A minibinder for the helical face of a Flavobacteriaceae histidine kinase

A lone tryptophan marks one end of the site on this target, a histidine kinase sequence from Flavobacteriaceae. From there a helical surface, bearing both acidic and basic side chains, stretches to a phenylalanine near the other end. The binder is a helical miniprotein of 87 residues. All structures and outcomes described here come from computation rather than experiment.

Target sequence: MSKHDFESAITKLISLKNSFDVFLKNNASQDSFEKIESDTEFGKAVAEIFNENKDNPNAKNLDFQYKKLIQIANDIQHLKTVNDNTLPDWLEDELEAVFKKIKDLLAILEKELN

Starting binder: SEEEEEEEEKEFRRRASFSLKRLVKLVKPYAKKLDDEEVINFVLNYIEDQPNEYLREFLLEIFEGKIENGIEEFIEELEKEIEELEN

A model of the two together, with the target as the first chain:
């Protein structure tokens, strides 16, 4: 009960990444990731880890990185709404970098908290 | 070419403006609840996590030049920088 299920959190991260991949390839969803920051399955996992580990620097950074991910999603959605042009390469680079950072943080937290 | 350099500079200003706006939105809620040292660490992590080296250098220069008077003043200076980039 006191241990976090990091295998489940990683599965939810993969599902979220797949949703982003679909979002990037298709016309924009009408829903915004900003509206559901704490409502995504992965967002709920992040909130649980952070709320139970508020003094842990890596848990704090996980919360920060998730919020950064949502901000990037909002930027992409905005650009898709106002422009039919190809998204700037630097947004894809930033998205890829934040997903990697989140995955690395989850691996670190698993070792620290288990 | 001069045309390519002008376009690269325009795109950099656009990217920098997006990145600064994102930093402000991320940091403001934490600045209300955490001490300056913790928020400064978030800012430094944000800068270090940038995949583009020119943007990292730009953000670091702003940080080093503007952080002297604490996080609240730093945020105000970021908002000024955003306006300068967009005008």

At the outset, the binder's first helix sets E11, R15 and F18 against target W90, R22 between target D75 and E94, and L26 and Y30 against target F64. Its second helix adds F42 and Y46 around F64, while its E38 and D49 pair with target lysines. Each design is made from, and compared with, the best so far, called the parent.

Design 1. If the binder takes on R14L/L26Y/Y46R, its predicted engagement with the target is severely impaired. In the parent, L26 and Y46 both rest against target F64 and K68, while R14 is peripheral. No reliable complex emerges. Tyrosine may crowd the leucine's space and arginine may repel K68, but their effects cannot be separated.

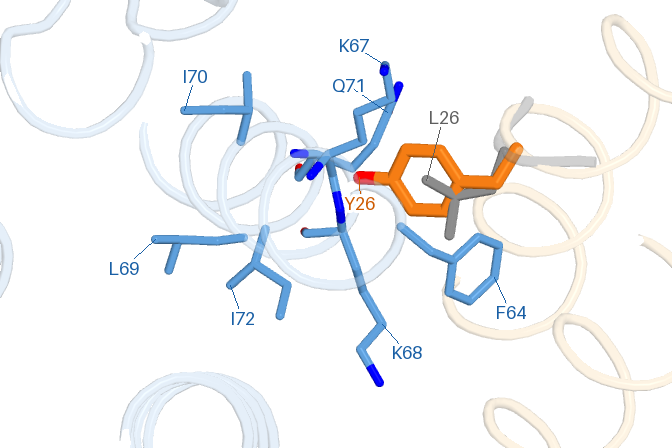
L26Y laid onto the parent's pose near target F64, K67, K68 and Q71, with the old side chain gray, the new one orange and target residues blue. The close-ups each come from a single predicted structure, whose polar contacts are dashed; the discussion ignores those that don't recur across predictions.

Design 2. If D49Q/L55N is made, the binder is expected to bind far worse. Binder D49 forms salt bridges with target K68 and K101 and a hydrogen bond with Q65, whereas L55 only grazes target E94. The variant cannot be placed with confidence. Glutamine removes a complementary charge, and asparagine may unsettle the binder's third helix.

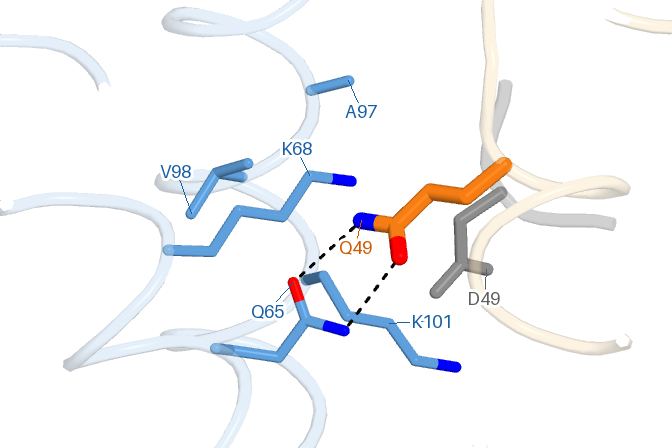
D49Q beside target Q65, K68 and K101.

Design 3. In this model, E11D/R14M/F18E appears to leave the binder much worse at binding. Binder F18 lies against target D75, L79 and W90; glutamate retains only W90, and binder positions 11 and 14 lose steady contact. Replacing a ring with a carboxylate near D75 is plausibly costly, though the lost hydrogen bond from binder E11 to W90 may contribute.

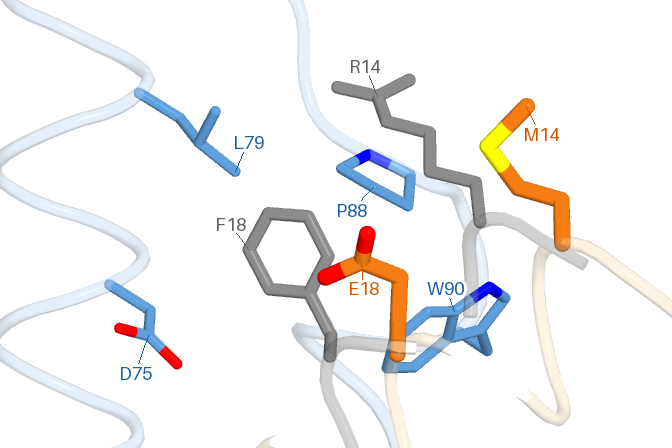
F18E and R14M with target D75, L79, P88 and W90.

Design 4. As computed, E38D/D49N renders the binder about as sticky toward the target as before. Binder D38 keeps the salt bridge to target K60, while N49 gives up target Q65, K68 and K101 and touches A97. The charge at binder position 49 thus seems dispensable, at least alongside D38, and may not explain design 2. The parent is retained.

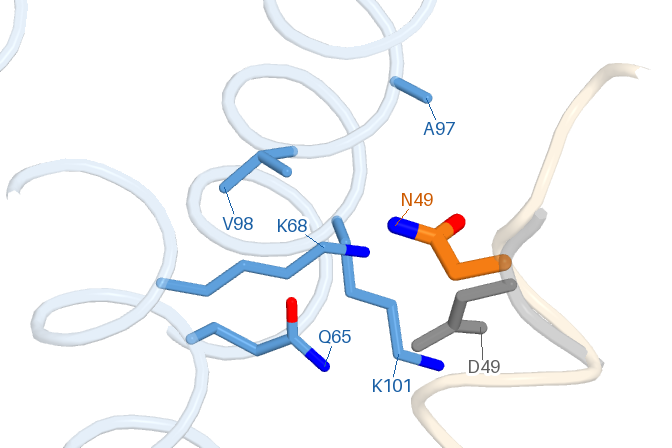
D49N with target Q65, K68, A97 and K101.

Design 5. With R22Y/Q50F, the binder's modelled engagement is greatly weakened. Binder R22 lies along target Q71 and I72 and pairs with D75 and E94; Q50, in a binder loop, scarcely reaches E94. A rigid ring may fit poorly where the flexible arginine runs, but there is no dependable structure to confirm this.

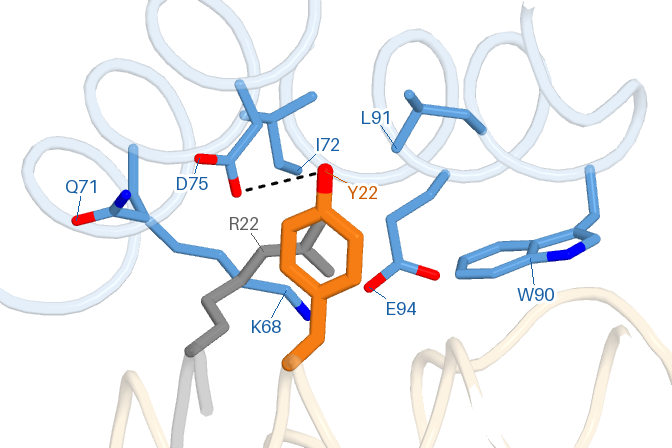
R22Y among target Q71, I72, D75 and E94.

Design 6. If R14L/L26A is made, binding is predicted to be far worse. No convincing docked arrangement remains. Alanine is probably too small to fill the space that binder L26 occupies among target F64, K67, K68 and Q71. With design 1, this suggests a preference for leucine's size, although both designs also carry R14L.

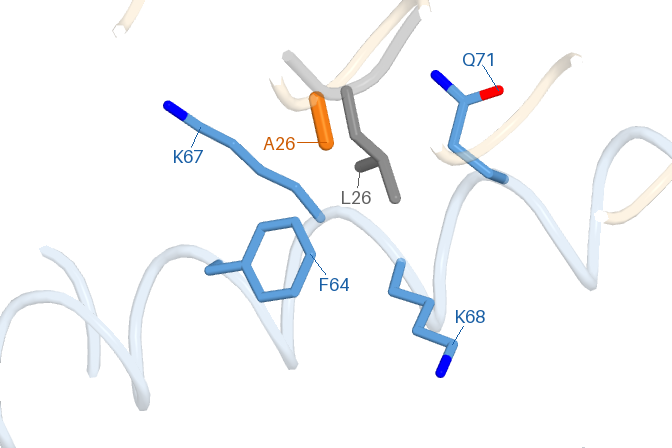
L26A facing target F64, K67, K68 and Q71.

Design 7. In this model, R22I/Y30F appears to leave the binder better at binding. Binder I22 forfeits arginine's salt bridges but touches target Q71, I72 and D75, and binder K25 now pairs with D75. Binder F30 stays on target F64 without the hydrogen bond to D63. Elsewhere, binder F18 gains target L91, while L26 loses target Q71 and D49 its bridge to target K68. Nonpolar fit seems to outweigh the lost polar bonds, and this design becomes the parent.

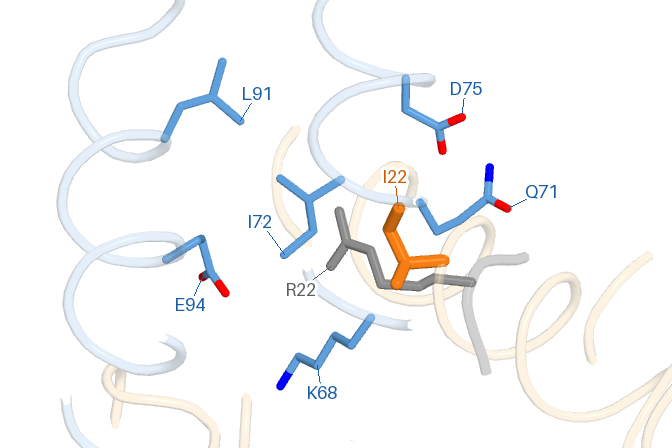
R22I with target Q71, I72, D75 and E94.

Design 8. As modelled, F18H/Y46F renders the binder far less sticky. The parent's F18 nestles against target D75, L79, W90 and L91, and its Y46 against F64 and K68. Histidine is smaller and more polar than phenylalanine, and Y46F removes a hydroxyl. With no trustworthy complex, either could be responsible.

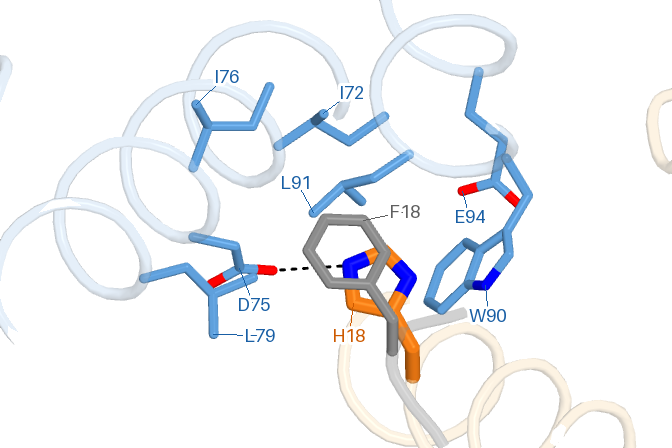
F18H near target D75, L79, W90 and L91.

Design 9. If the binder takes on F18L/F30Y/P51E, its predicted engagement falls sharply. The variant finds no settled position. Leucine lacks the flat face of binder F18, and glutamate puts negative charge where P51 meets target D93, E94 and A97. Either may hurt, as may undoing Y30F.

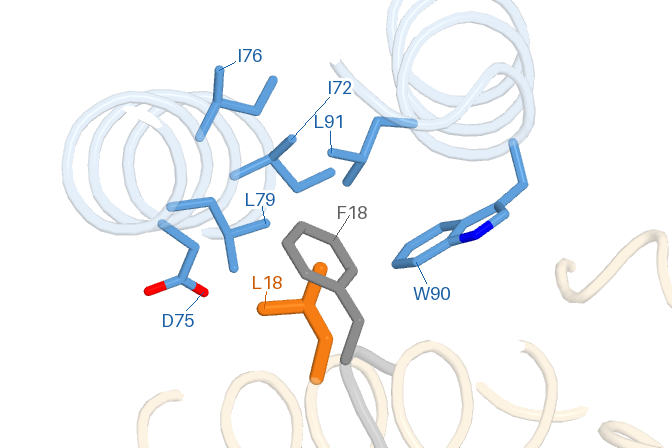
F18L beside target L79, W90 and L91.

Design 10. If K25E/Y46F is made, the binder is expected to bind much worse. It adopts a different pose, with its E25 against target L79 and P88 and its F46 against D75 and H78. Charge reversal may turn binder K25's attraction to target D75 into repulsion, though Y46F, shared with design 8, is not cleared.

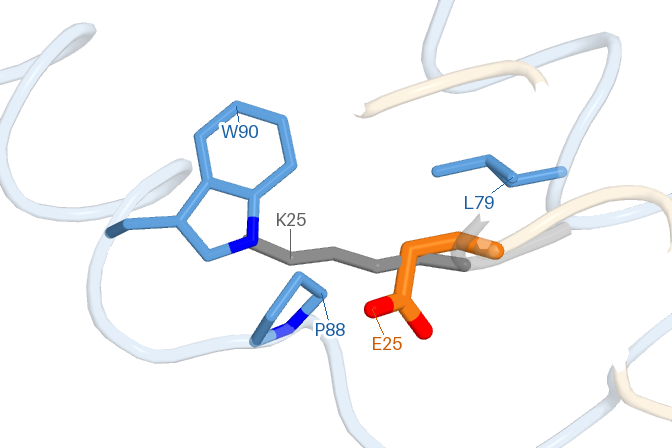
K25E near target L79, P88 and W90, with the parent laid onto the new pose.

Design 11. In this model, K21S/F42Y appears to leave the binder worse at binding. Binder position 21 has no lasting target contact before or after. Binder F42 leans on target K60 and F64, but the pose changes and Y42 has no stable partner. The added hydroxyl may be hard to accommodate in the original arrangement.

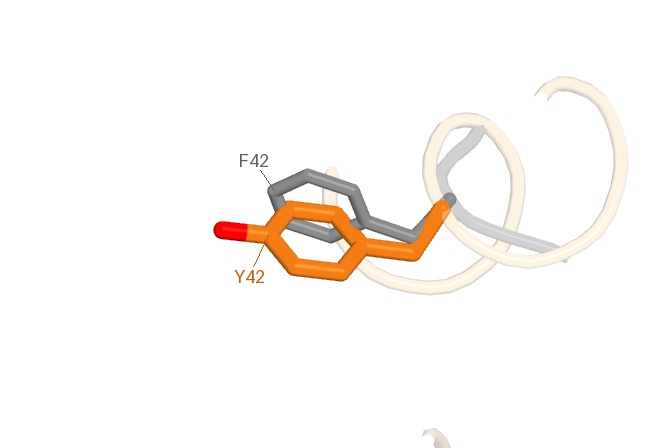
F42Y with the parent laid onto the new pose and no target residue near enough to draw.

Design 12. As computed, F18W/E38Y renders the binder much less sticky. Its placement becomes uncertain. Tryptophan may overfill the space beside target W90 and L91, while tyrosine cannot reproduce binder E38's salt bridge to target K60.

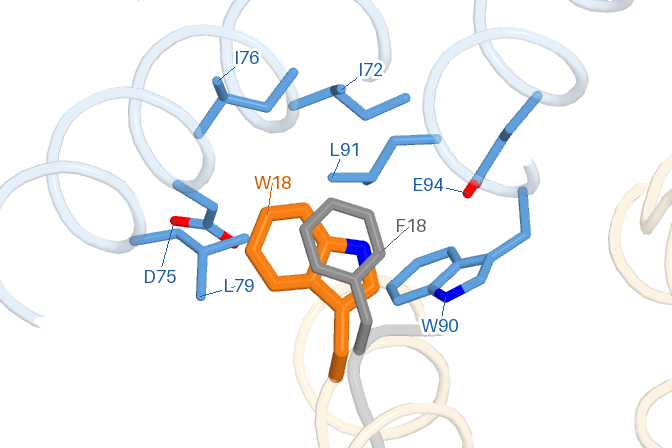
F18W among target D75, L79, W90 and L91.

Design 13. With R15K/E38Q, modelled engagement is strongly impaired. Binder R15 lies against target W90 while pairing with E94, and E38 pairs with target K60. No clear binding mode survives. Lysine keeps the charge but lacks the flat guanidinium group that suits an indole ring, and glutamine is neutral, so both ends of the interface may suffer.

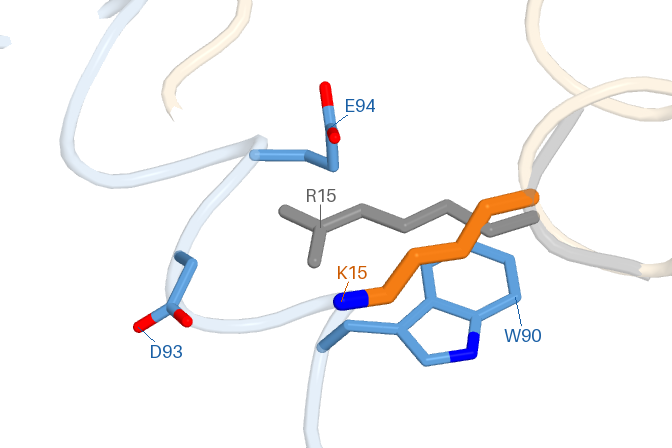
R15K laid onto the parent's pose beside target W90, D93 and E94.

Design 14. If R15K/L55Q is made, predicted binding is far worse. Again no reliable complex forms, although binder E38 is intact. This strengthens the case for arginine at position 15 without proving it, since replacing the binder's marginally contacting L55 with a polar residue also accompanies the loss in design 2.

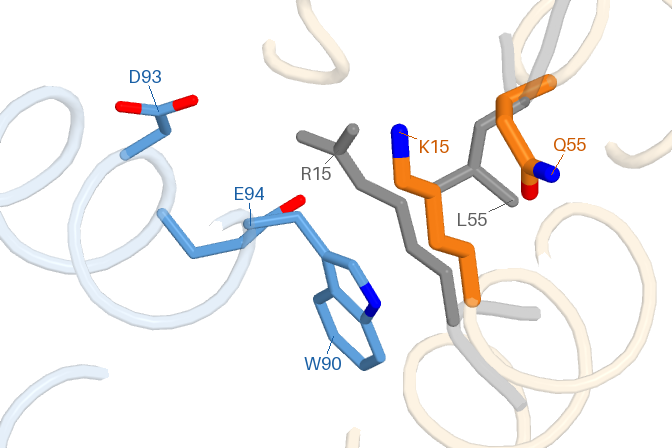
R15K and L55Q with target W90, D93 and E94.

Design 15. In this model, R14E/I22L appears to leave the binder better at binding. Binder L22 keeps target Q71 and I72 and exchanges D75 for K68, while position 14 merely brushes target W90 in either form. Leucine's shape and its greater preference for helices may help, but the charge change could also contribute. Both mutations pass into the new parent.

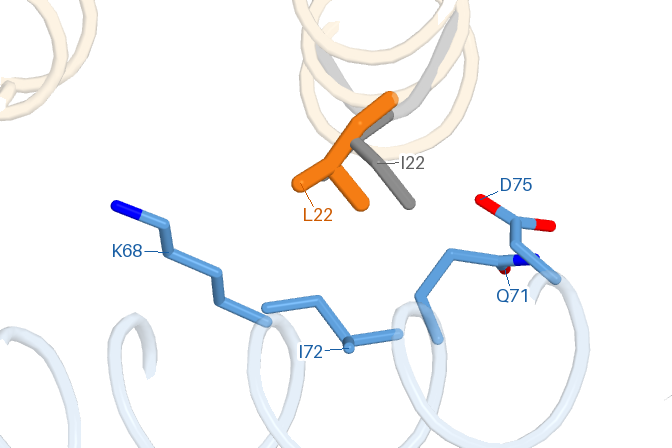
I22L against target K68, Q71, I72 and D75.

Design 16. As modelled, L26Y/F42Y/D49W renders the binder far less sticky. The parent's L26 and F42 both meet target F64, and its D49 engages target Q65 and K101. Every replacement is larger, so crowding is a reasonable inference, though no secure pose is available to show it.

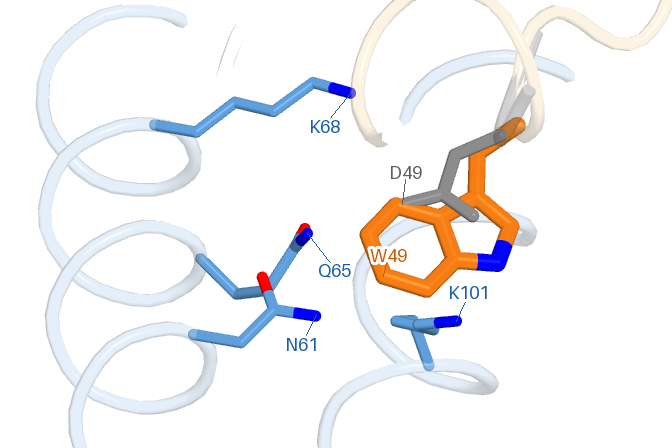
D49W laid onto the parent's pose near target N61, Q65, K68 and K101.

Design 17. If the binder takes on F18H/L22I/K66S, its predicted engagement is greatly impaired. Binder H18 forms a hydrogen bond with target D75 and keeps W90 and L91, but loses L79. Binder I22 loses target K68, P51 loses target A97, and position 66 stays out of contact. Since isoleucine served in an earlier parent, suspicion falls mainly on histidine, whose new bond may not repay the lost nonpolar contact.

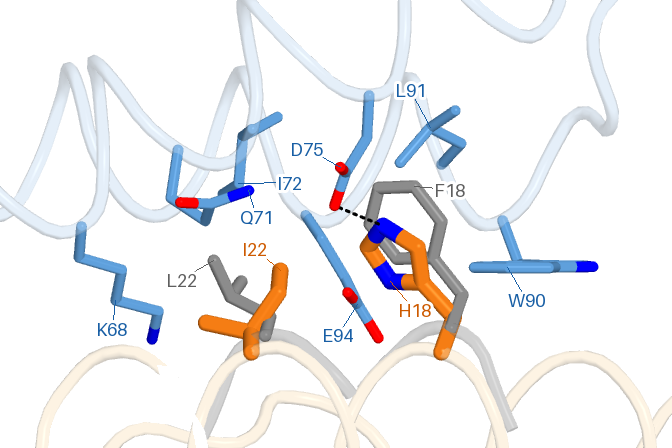
F18H and L22I with target K68, I72, D75, W90 and L91.

Design 18. If L22V/L26W is made, the binder is expected to bind far worse. The parent's two leucines together cover target F64, K67, K68, Q71 and I72. Valine may fall short while tryptophan protrudes too far, but the variant yields no credible complex in which to check.

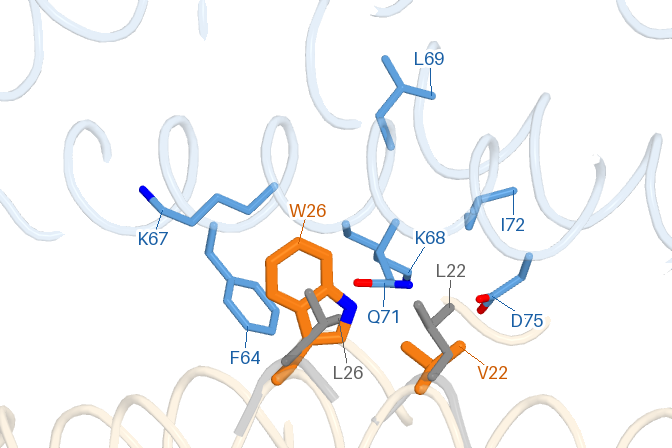
L26W and L22V laid onto the parent's pose along target F64, K67, K68, Q71 and I72.

Design 19. In this model, S17I/E38D/F42L appears to leave the binder better at binding. Binder L42 keeps target F64 and trades K60 for N61, while D38 both rests against and pairs with target K60. Position 17 remains out of contact. Binder F30 gains target D63, and binder K33 bridges to D63 despite approaching the like-charged K67; binder D49 loses its hydrogen bond to target Q65. The shorter side chains may seat this end more closely, though no mutation is isolated. All three are kept.

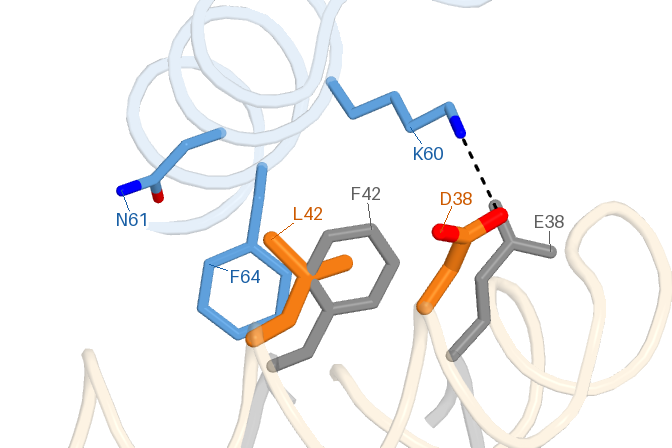
F42L and E38D beside target K60, N61 and F64.

Design 19 is the best overall. It carries R14E/S17I/R22L/Y30F/E38D/F42L, has a confidently modelled interface, and is predicted to bind far better than the start.

Final binder: SEEEEEEEEKEFRERAIFSLKLLVKLVKPFAKKLDDEDVINLVLNYIEDQPNEYLREFLLEIFEGKIENGIEEFIEELEKEIEELEN

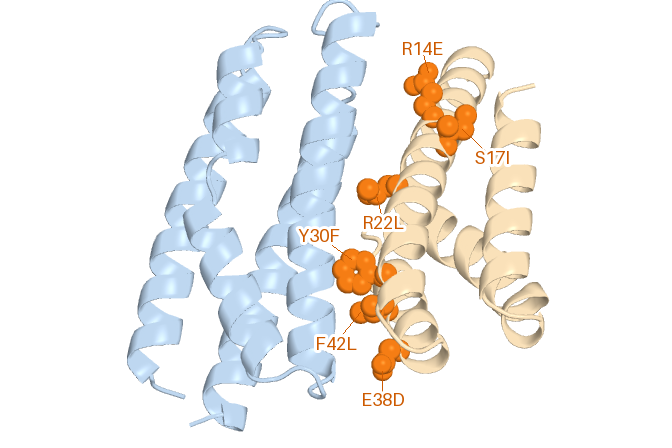
The final complex, with the target pale blue, the binder pale orange and side chains that differ from the start as orange spheres.

The predictions favor a closely fitted nonpolar strip bordered by complementary charges, although every lesson comes from combined mutations. At target W90, they favor binder F18 together with R15, which also pairs with target E94. In the middle they favor leucines at binder positions 22 and 26, and around target F64 the binder's F30, L42 and Y46. Along the border, binder K25 answers target D75 and an acid at 38 answers target K60, while the charge of binder D49 seems less important.

The changes to avoid, by the same predictions, are smaller, larger or more polar replacements for binder F18, tyrosine at 22 or 42, and either large rings or alanine at 26. Designs with lysine at 15, glutamate at 25 or 51, a substitute for Y46, or a polar residue in place of L55 also fare poorly in the model.